The binder, an antibody Fv, covers a surface of helices, short strands and loops on YhcF, a GntR-family transcriptional regulator from Eubacteriales. Every structure and effect on binding described here comes from computation, not experiment.

Target: MEFRTDIPIYRQIATSIKEQIASGCLHPGDKLLSVREYSVFYEVSALTIQRAMQLLDREGVIHSQKGVGSFVKDGAGEIVKKDMVARLVKEFVTSMKNTGASKDEIMKLVEREAGEQEYDGT

Starting binder: VH: QVQLKESGPGILQPSQTLSLTCSFSGFSLFFFYLMQSWIRQPSGKGLEWLAHIFVFESRQYNPSLKSRLKISKDTSNNQVFLKITSVDTADTATYYCVQSTMEYWGQGTSVTVSS VL: DIVLTQSPGSLAVSLGQRATISCRASESLFNIRRNFLHWYQQKPGQPPKLLIYRADNRASGIPDRFSGSGSRTDFTLTINPVEADDVATYYCQQSLLGLITFGAGTKLEIK

Backbone model:
Amino acid sequence: MEFRTDIPIYRQIATSIKEQIASGCLHPGDKLLSVREYSVFYEVSALTIQRAMQLLDREGVIHSQKGVGSFVKDGAGEIVKKDMVARLVKEFVTSMKNTGASKDEIMKLVEREAGEQEYDGT
Amino acid sequence: QVQLKESGPGILQPSQTLSLTCSFSGFSLFFFYLMQSWIRQPSGKGLEWLAHIFVFESRQYNPSLKSRLKISKDTSNNQVFLKITSVDTADTATYYCVQSTMEYWGQGTSVTVSS
Amino acid sequence: DIVLTQSPGSLAVSLGQRATISCRASESLFNIRRNFLHWYQQKPGQPPKLLIYRADNRASGIPDRFSGSGSRTDFTLTINPVEADDVATYYCQQSLLGLITFGAGTKLEIK
């Protein structure tokens, strides 16, 4: 797996698991890979996986059952989608401001785009 | 309506790098591009998954091809890219870009690696 | 890698009859609540089209003459009744843990 050097690896792994939940690769109630299996999958140390899993647990995305494993929490999809939407909006606004766009210009672009496309029910 | 269009070189020679582009349209601003994929199909043969890229650029690759593959995206232009290094005739196929959990497919682009 | 074995490789069926296509996985595709097995139709010169997702759910716009069944390692696509428009190659695909493999395909023809 390719990792950015400016973001801690364990945060990138947590983001990857959240992306899999949001995209439908993982669903609520699914059993996650073990720390050892994720260590092989992501090619990182078990300690790094443990940090990523602890972050996901703290965020309410997963929970662990001792002796059984870790599972995607019921309701994780809502949490993850809300976090991803907020992050995407923040990144969009930052990018637009870096091009010199004003708040009014940003709002007009969003209004136009939202009015030109209909929401898909999926 | 979601529309995906692949583009590529058509023909290239062994040892070159294959570069593919997928352009996306018909997504609303609030439908973020959660996952995009590349799949290929040699003529008259089955389907082979190549790679996924997610909204925040996490990447997954087919393990048998991982050393030769690089997937990337340009969200500002609604494009996803795939590179395959050191091509040979076995890489001759139709290449499809795919959105989400395999529900939306492009029409495909034909690539021939000629000796 | 999870290997998907489809059978038969090709199938000729009379109009109005039942077609049955099998997909067997080398490992269980069941994760607690769901089977991660999907079915696609591909007509000549076209990209694949999703028919059935998660073993037994029809995709949007797919007629109810297409149905999926099975669990864990053994899955079946049933087309009943077969119509002329169903001439195509059918693929099973697994998505367990995000790594994708396809079956080799089953070509359906009309007798």
């Amino acid at each position: 797996m390719e990792f950015r050097t400016d973001i801690p690896i364990y945060r990138q792994i947590a983001t990857s698991i959240k992306e899999q939940i949001a995209s439908g690769c993982l669903h609520p109630g699914d059993k996650l890979l073990s720390v050892r299996e994720y260590s092989v999958f992501y090619e990182v140390s078990a300690l790094t996986i443990q940090r990523a899993m602890q972050l996901l647990d703290r965020e309410g995305v997963i929970h662990s059952q001792k002796g059984v494993g870790s599972f995607v929490k019921d309701g994780a999809g809502e949490i993850v989608k809300k976090d991803m939407v907020a992050r995407l909006v923040k990144e969009f606004v930052t990018s637009m401001k870096n091009t010199g766009a004003s708040k009014d210009e940003i709002m007009k672009l969003v209004e136009r785009e939202a009015g030109e496309q209909e929401y898909d029910g999926t | 309506q979601v529309q995906l269009k692949e583009s590529g070189p058509g023909i290239l020679q062994p040892s070159q790098t294959l570069s593919l582009t997928c352009s996306f349209s018909g997504f609303s601003l609030f439908f973020f591009y959660l996952m995009q994929s590349w799949i290929r199909q040699p003529s008259g043969k089955g389907l082979e998954w190549l790679a996924h890229i997610f909204v925040f650029e996490s990447r997954q690759y087919n393990p048998s091809l991982k050393s030769r593959l690089k997937i990337s995206k340009d969200t500002s232009n609604n494009q996803v890219f795939l590179k395959i290094t050191s091509v040979d005739t076995a890489d001759t196929a139709t290449y499809y870009c795919v959105q989400s959990t395999m529900e939306y497919w492009g029409q495909g682009t034909s690539v021939t690696v000629s000796s | 890698d999870i290997v998907l074995t489809q059978s038969p490789g090709s199938l000729a069926v009379s109009l109005g009859q039942r077609a049955t296509i099998s997909c067997r996985a080398s490992e269980s595709l069941f994760n607690i609540r769901r089977n991660f097995l999907h079915w696609y139709q591909q007509k000549p010169g076209q990209p694949p089209k999703l028919l059935i997702y998660r073993a037994d759910n029809r995709a949007s716009g797919i007629p109810d003459r297409f149905s999926g069944s099975g669990s864990r390692t053994d899955f079946t696509l049933t087309i009943n009744p077969v119509e002329a428009d169903d001439v195509a190659t059918y693929y099973c695909q697994q998505s367990l843990l995000g790594l994708i493999t396809f079956g080799a395909g089953t070509k359906l023809e009309i007798k």

Numbering is sequential along each chain. Binder residues are marked heavy or light; all others belong to the target. Heavy CDR-H2 lies across the helix bearing Glu19, while light CDR-L1 meets the stretch from His27 to Lys31. Each step is compared with the reference, the best design so far.

## Step 1: Heavy 54 and light 99

Heavy Phe54Leu changes a CDR-H2 ring lying against Glu19, Gln20, Ser23 and Cys25, and light Leu99Phe changes a CDR-L3 neighbor of Phe41. This form is predicted to grip the target far less tightly. No reliable pose emerges, so neither edit can be singled out.

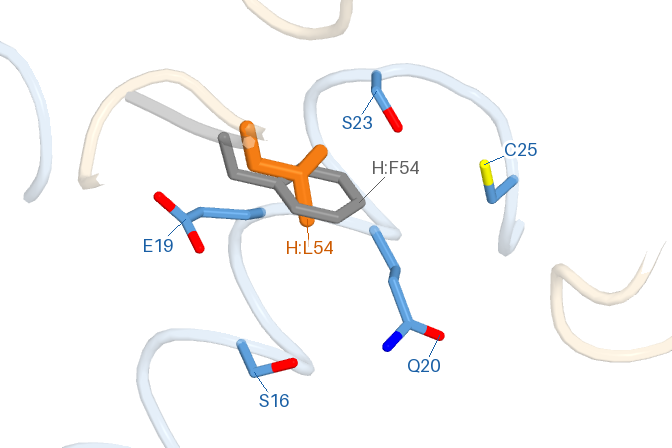
Heavy Phe54Leu is shown with the old side chain gray, the new one orange, and target Ser16, Glu19, Gln20, Ser23 and Cys25 blue. Throughout, dashed lines are the polar contacts of just the one model drawn; the description keeps to bonds found in a majority of the models.

## Step 2: Heavy 59 and light 98

Heavy Arg59Lys alters a CDR-H2 residue grazing Met1 and Glu2, while light Gly98Leu adds a side chain where CDR-L3 has no lasting contact. The binder is a stronger predicted hit and becomes the reference. Heavy Lys59 forms a salt bridge with Glu2, and light Leu98 nestles against Gln20, Cys25 and Phe41. Charge pairing and newly buried surface may both contribute.

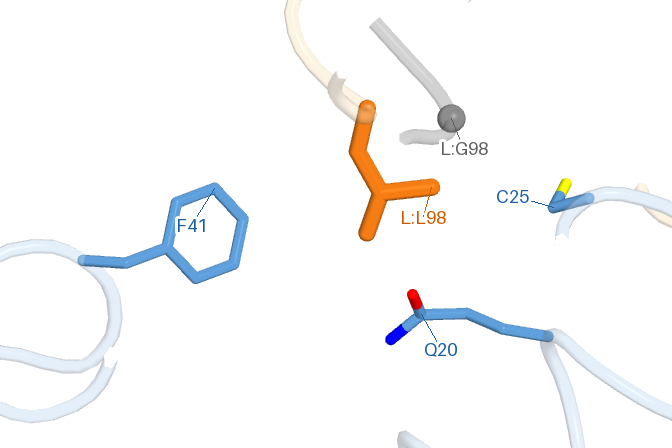
Light Gly98Leu is shown with target Gln20, Cys25 and Phe41.

## Step 3: Heavy 30 and light 31

Heavy Phe30Asp replaces a CDR-H1 residue with no persistent contact. Light Asn31Tyr replaces a CDR-L1 residue that touches Lys31 and hydrogen-bonds to its backbone. Per the model, the pair probably impairs recognition severely. Without a dependable pose, the new charge and the added bulk both remain suspects.

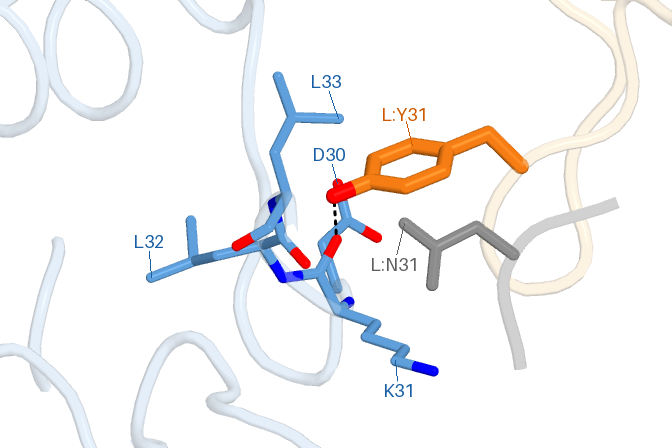
Light Asn31Tyr is shown with target Asp30, Lys31, Leu32 and Leu33.

## Step 4: Light 99

Light Leu99Ile reshapes a side chain that now only brushes Phe41. Should this edit be made, recognition is expected to continue about unaltered, so the reference stays. The isoleucine finds no regular partner, suggesting that so faint a contact matters little.

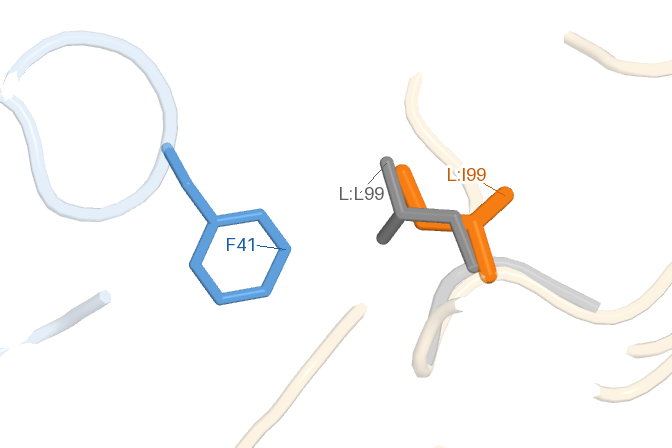
Light Leu99Ile is shown with target Phe41.

## Step 5: Heavy 54 and light 34

Heavy Phe54Leu again removes the ring beside Glu19, Gln20, Ser23 and Cys25. Light Arg34His replaces a CDR-L1 residue that rests on His27 and forms a salt bridge with Asp30. If both were made, predicted binding would probably be badly compromised, and no trustworthy pose appears. The edit shared with step 1 is a likely culprit, although histidine, being mostly neutral, is also a poor substitute for arginine's charge.

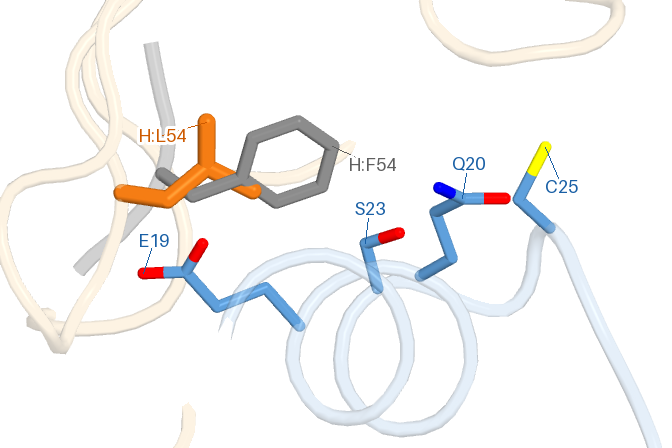
Heavy Phe54Leu is shown with target Glu19, Gln20, Ser23 and Cys25.

## Step 6: Heavy 60

Heavy Gln60Phe changes a CDR-H2 residue touching Phe41. This form is predicted to grip more tightly and becomes the reference. The ring contacts Met1, Phe41 and Tyr42, a largely nonpolar cluster that probably suits it better than an amide. Nearby, the heavy Lys59 backbone and heavy Tyr61 gain hydrogen bonds to Glu2.

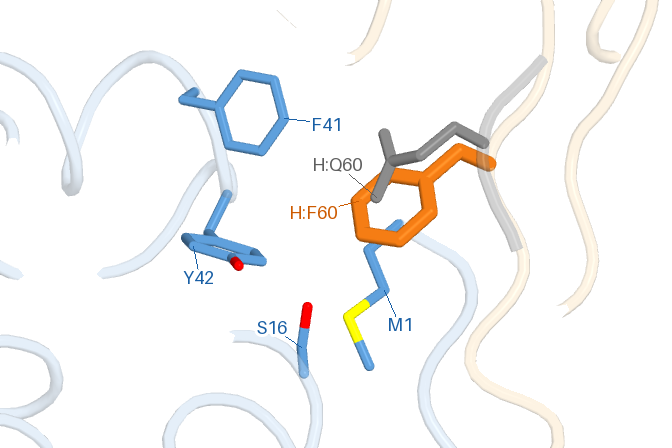
Heavy Gln60Phe is shown with target Met1, Ser16, Phe41 and Tyr42.

## Step 7: Light 31

Light Asn31Leu replaces the amide that lies against Asp30 and Lys31 and bonds to the latter's backbone. The binder is a weaker predicted hit than the reference. Leucine, similar in size but unable to supply that hydrogen bond, keeps no stable contact. The position appears to need asparagine's polarity.

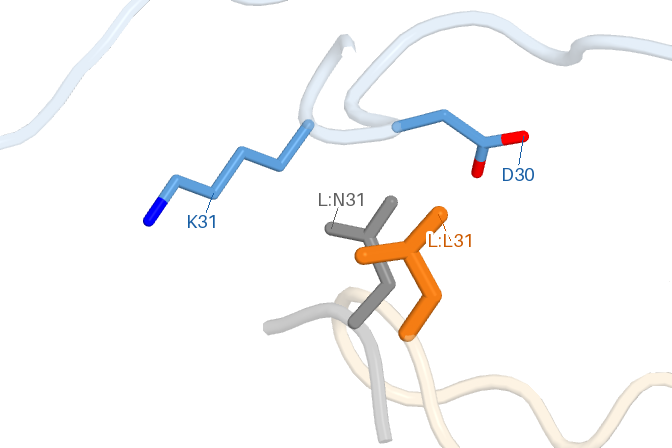
Light Asn31Leu is shown with target Asp30 and Lys31.

## Step 8: Heavy 55 and light 31

Heavy Val55Phe enlarges a CDR-H2 residue touching Met84, and light Asn31Leu again replaces the partner of Asp30 and Lys31. Per the model, the pair probably impairs recognition. Heavy Phe55 reaches Met84 and Leu88, and light Leu31 touches Leu33. These contacts apparently fail to offset the missing hydrogen bond, though the ring's own effect is unknown.

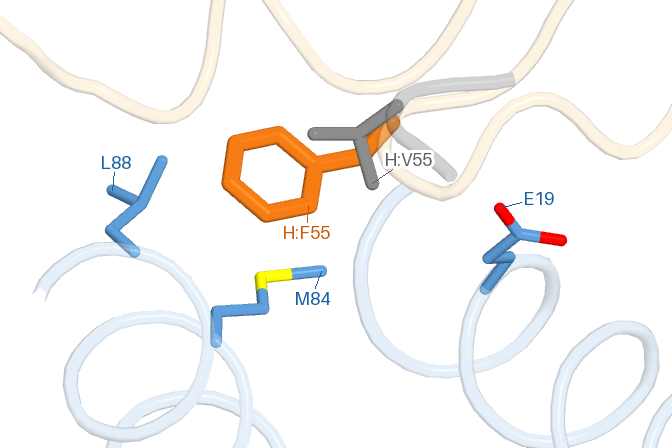
Heavy Val55Phe is shown with target Glu19, Met84 and Leu88.

## Step 9: Heavy 30 and 54

Heavy Phe30Thr changes a residue skimming Leu88, and heavy Phe54Met changes the ring now against Glu19, Gln20 and Cys25. Should both be made, recognition is expected to deteriorate. The threonine has no consistent contact, and the methionine keeps Glu19 and Gln20 but loses Cys25. A flexible chain may fill this site less well than a flat ring, though either edit could be responsible.

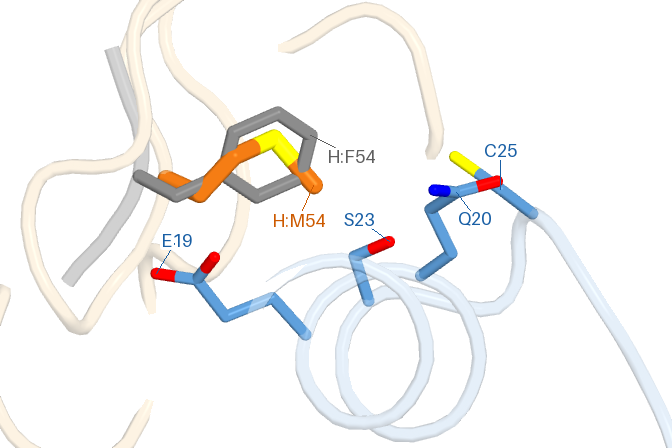
Heavy Phe54Met is shown with target Glu19, Gln20, Ser23 and Cys25.

## Step 10: Heavy 56 and light 34

Heavy Phe56Ile alters a CDR-H2 residue set among Thr15, Glu19, Met84, Arg87 and Leu88, with its backbone bonded to Glu19. Light Arg34Gln neutralizes the partner of His27 and Asp30. If both were made, modelled binding would probably be compromised. The isoleucine loses only Met84, while the glutamine scarcely reaches either partner. The broken salt bridge is a plausible cause.

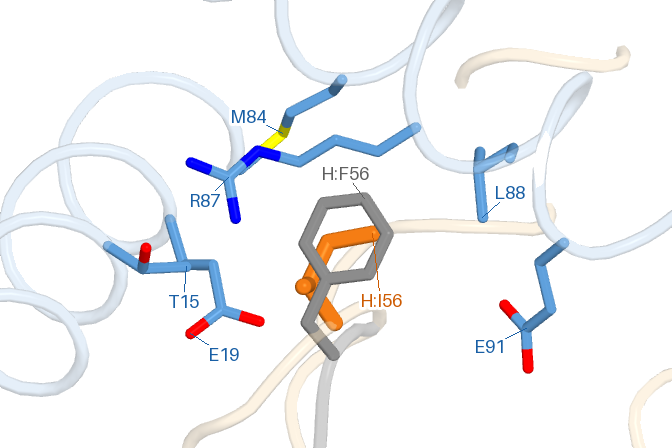
Heavy Phe56Ile is shown with target Thr15, Glu19, Met84, Arg87, Leu88 and Glu91.

## Step 11: Heavy 56

Heavy Phe56Leu changes the same ring between the Glu19 and Leu88 helices. This form is predicted to grip about as tightly, and the reference stays. Leucine also loses Met84 while keeping the other contacts, so aromaticity seems dispensable here. This points toward light Arg34Gln in step 10, although isoleucine's different branching could matter.

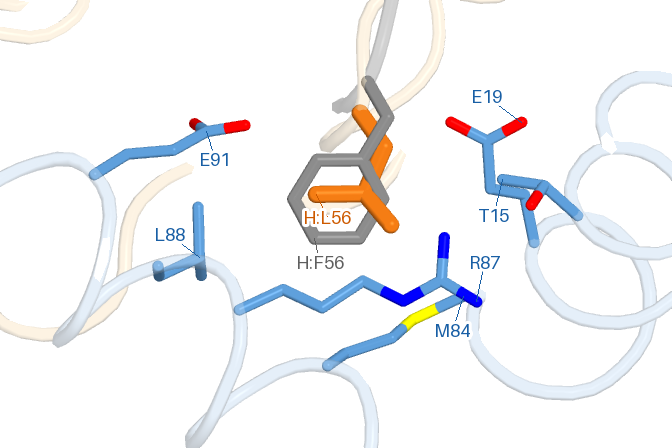
Heavy Phe56Leu is shown with target Thr15, Glu19, Met84, Arg87, Leu88 and Glu91.

## Step 12: Light 32

Light Ile32Tyr enlarges a CDR-L1 residue resting on Lys31 and Phe71. The binder is a comparable predicted hit and is not carried forward. Tyrosine meets the same two residues, suggesting room for a ring but little reward for one.

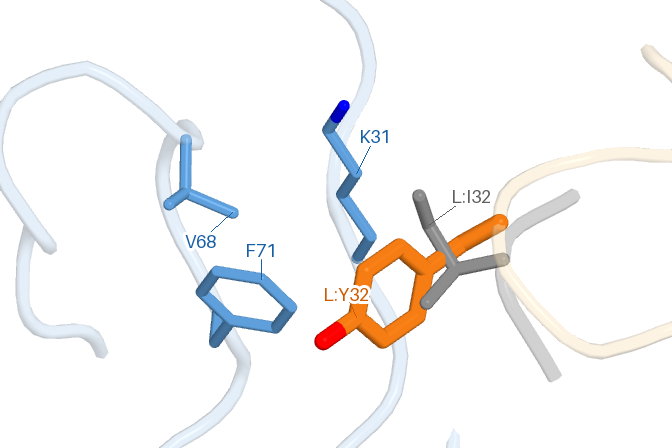
Light Ile32Tyr is shown with target Lys31, Val68 and Phe71, with the old binder laid onto the new pose.

## Step 13: Heavy 55

Heavy Val55Asn makes the neighbor of Met84 polar. Per the model, it probably impairs recognition. The residue gains a backbone hydrogen bond to Glu19 but loses Met84. An amide likely sits poorly beside this nonpolar patch.

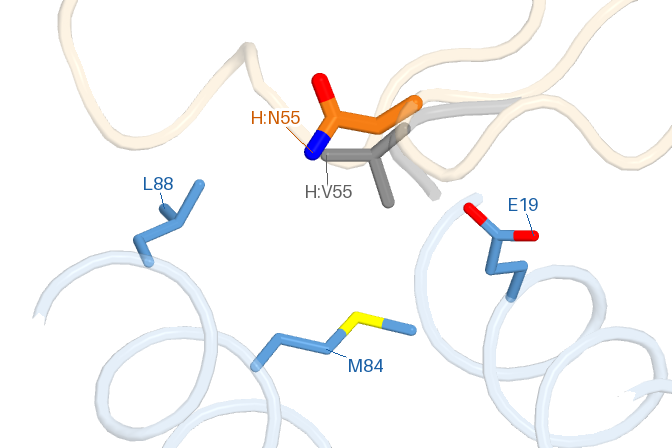
Heavy Val55Asn is shown with target Glu19, Met84 and Leu88.

## Step 14: Heavy 59 and light 33

Heavy Lys59Tyr replaces a residue that lies against Glu2 and bonds with it backbone to backbone. Light Arg33Ile changes a CDR-L1 residue in faint contact with Pro28, Gly29 and Asp74. Should both be made, recognition is expected to deteriorate. The tyrosine touches Met1 and Glu2 and bonds to the Glu2 backbone, the isoleucine meets Gly29, and heavy Tyr61 loses its bond to Glu2. Each edit removes a positive charge near an acidic residue, which may explain the decline.

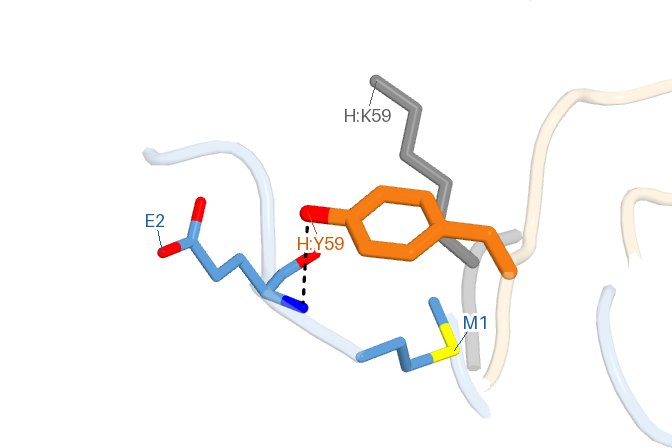
Heavy Lys59Tyr is shown with target Met1 and Glu2.

## Step 15: Heavy 55 and 60

Heavy Val55Ile lengthens the residue touching Met84, and heavy Phe60Tyr adds a hydroxyl to the ring against Met1, Phe41 and Tyr42. If both were made, predicted binding would probably be improved, so this design becomes the reference. The isoleucine only grazes Glu19 and Met84, whereas the tyrosine keeps the ring's contacts and adds hydrogen bonds to Ser16 and Tyr42. Those bonds are the likelier explanation, though neither edit is tested alone.

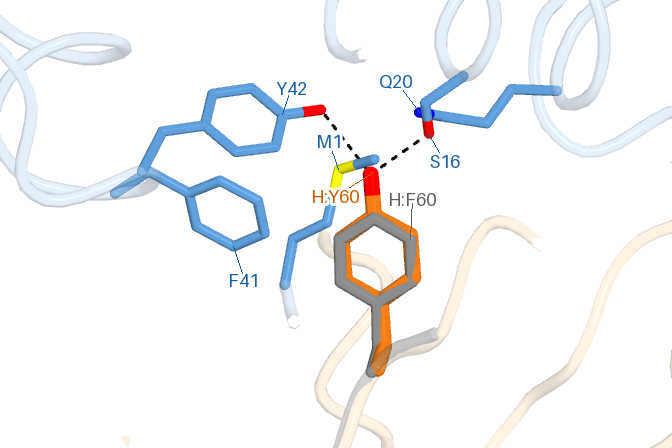
Heavy Phe60Tyr is shown with target Met1, Ser16, Gln20, Phe41 and Tyr42.

## The resulting design

The best design overall comes from step 15 and carries heavy Val55Ile, Arg59Lys and Gln60Tyr with light Gly98Leu. It is predicted to bind far better than the starting binder, with a confidently modelled interface.

Final binder: VH: QVQLKESGPGILQPSQTLSLTCSFSGFSLFFFYLMQSWIRQPSGKGLEWLAHIFIFESKYYNPSLKSRLKISKDTSNNQVFLKITSVDTADTATYYCVQSTMEYWGQGTSVTVSS VL: DIVLTQSPGSLAVSLGQRATISCRASESLFNIRRNFLHWYQQKPGQPPKLLIYRADNRASGIPDRFSGSGSRTDFTLTINPVEADDVATYYCQQSLLLLITFGAGTKLEIK

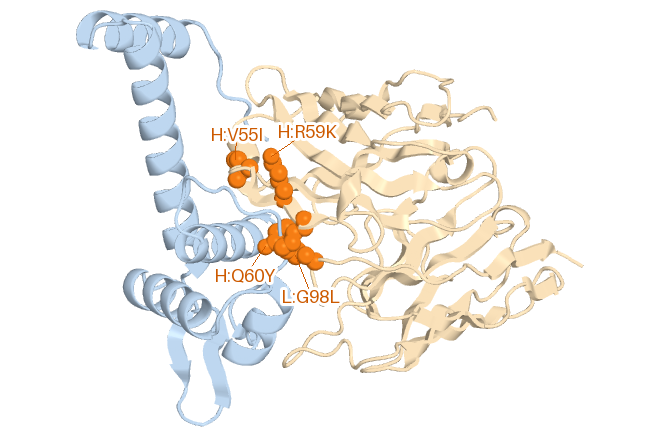
The whole final complex is shown with the target pale blue, the binder pale orange, and side chains that differ from the start as orange spheres.

## What this target wants

The predictions favor an interface centered on CDR-H2. Heavy 60 suits an aromatic ring against Met1, Phe41 and Tyr42, probably best with a hydroxyl for Ser16 and Tyr42. Heavy 55 suits a nonpolar side chain, and heavy 56 accepts phenylalanine or leucine. Light Asn31 supplies an apparently important hydrogen bond to the Lys31 backbone.

Paired edits support, less directly, phenylalanine at heavy 54 against Glu19 and Gln20, lysine at heavy 59 beside Glu2, arginine at light 34 for Asp30, and leucine at light 98 against Gln20 and Cys25. Light 32 tolerates tyrosine, and light 99 isoleucine.

The predictions argue against a nonpolar light 31 or a polar heavy 55 and, more tentatively, against removing the heavy 54 ring or the positive charges facing the target's acidic residues.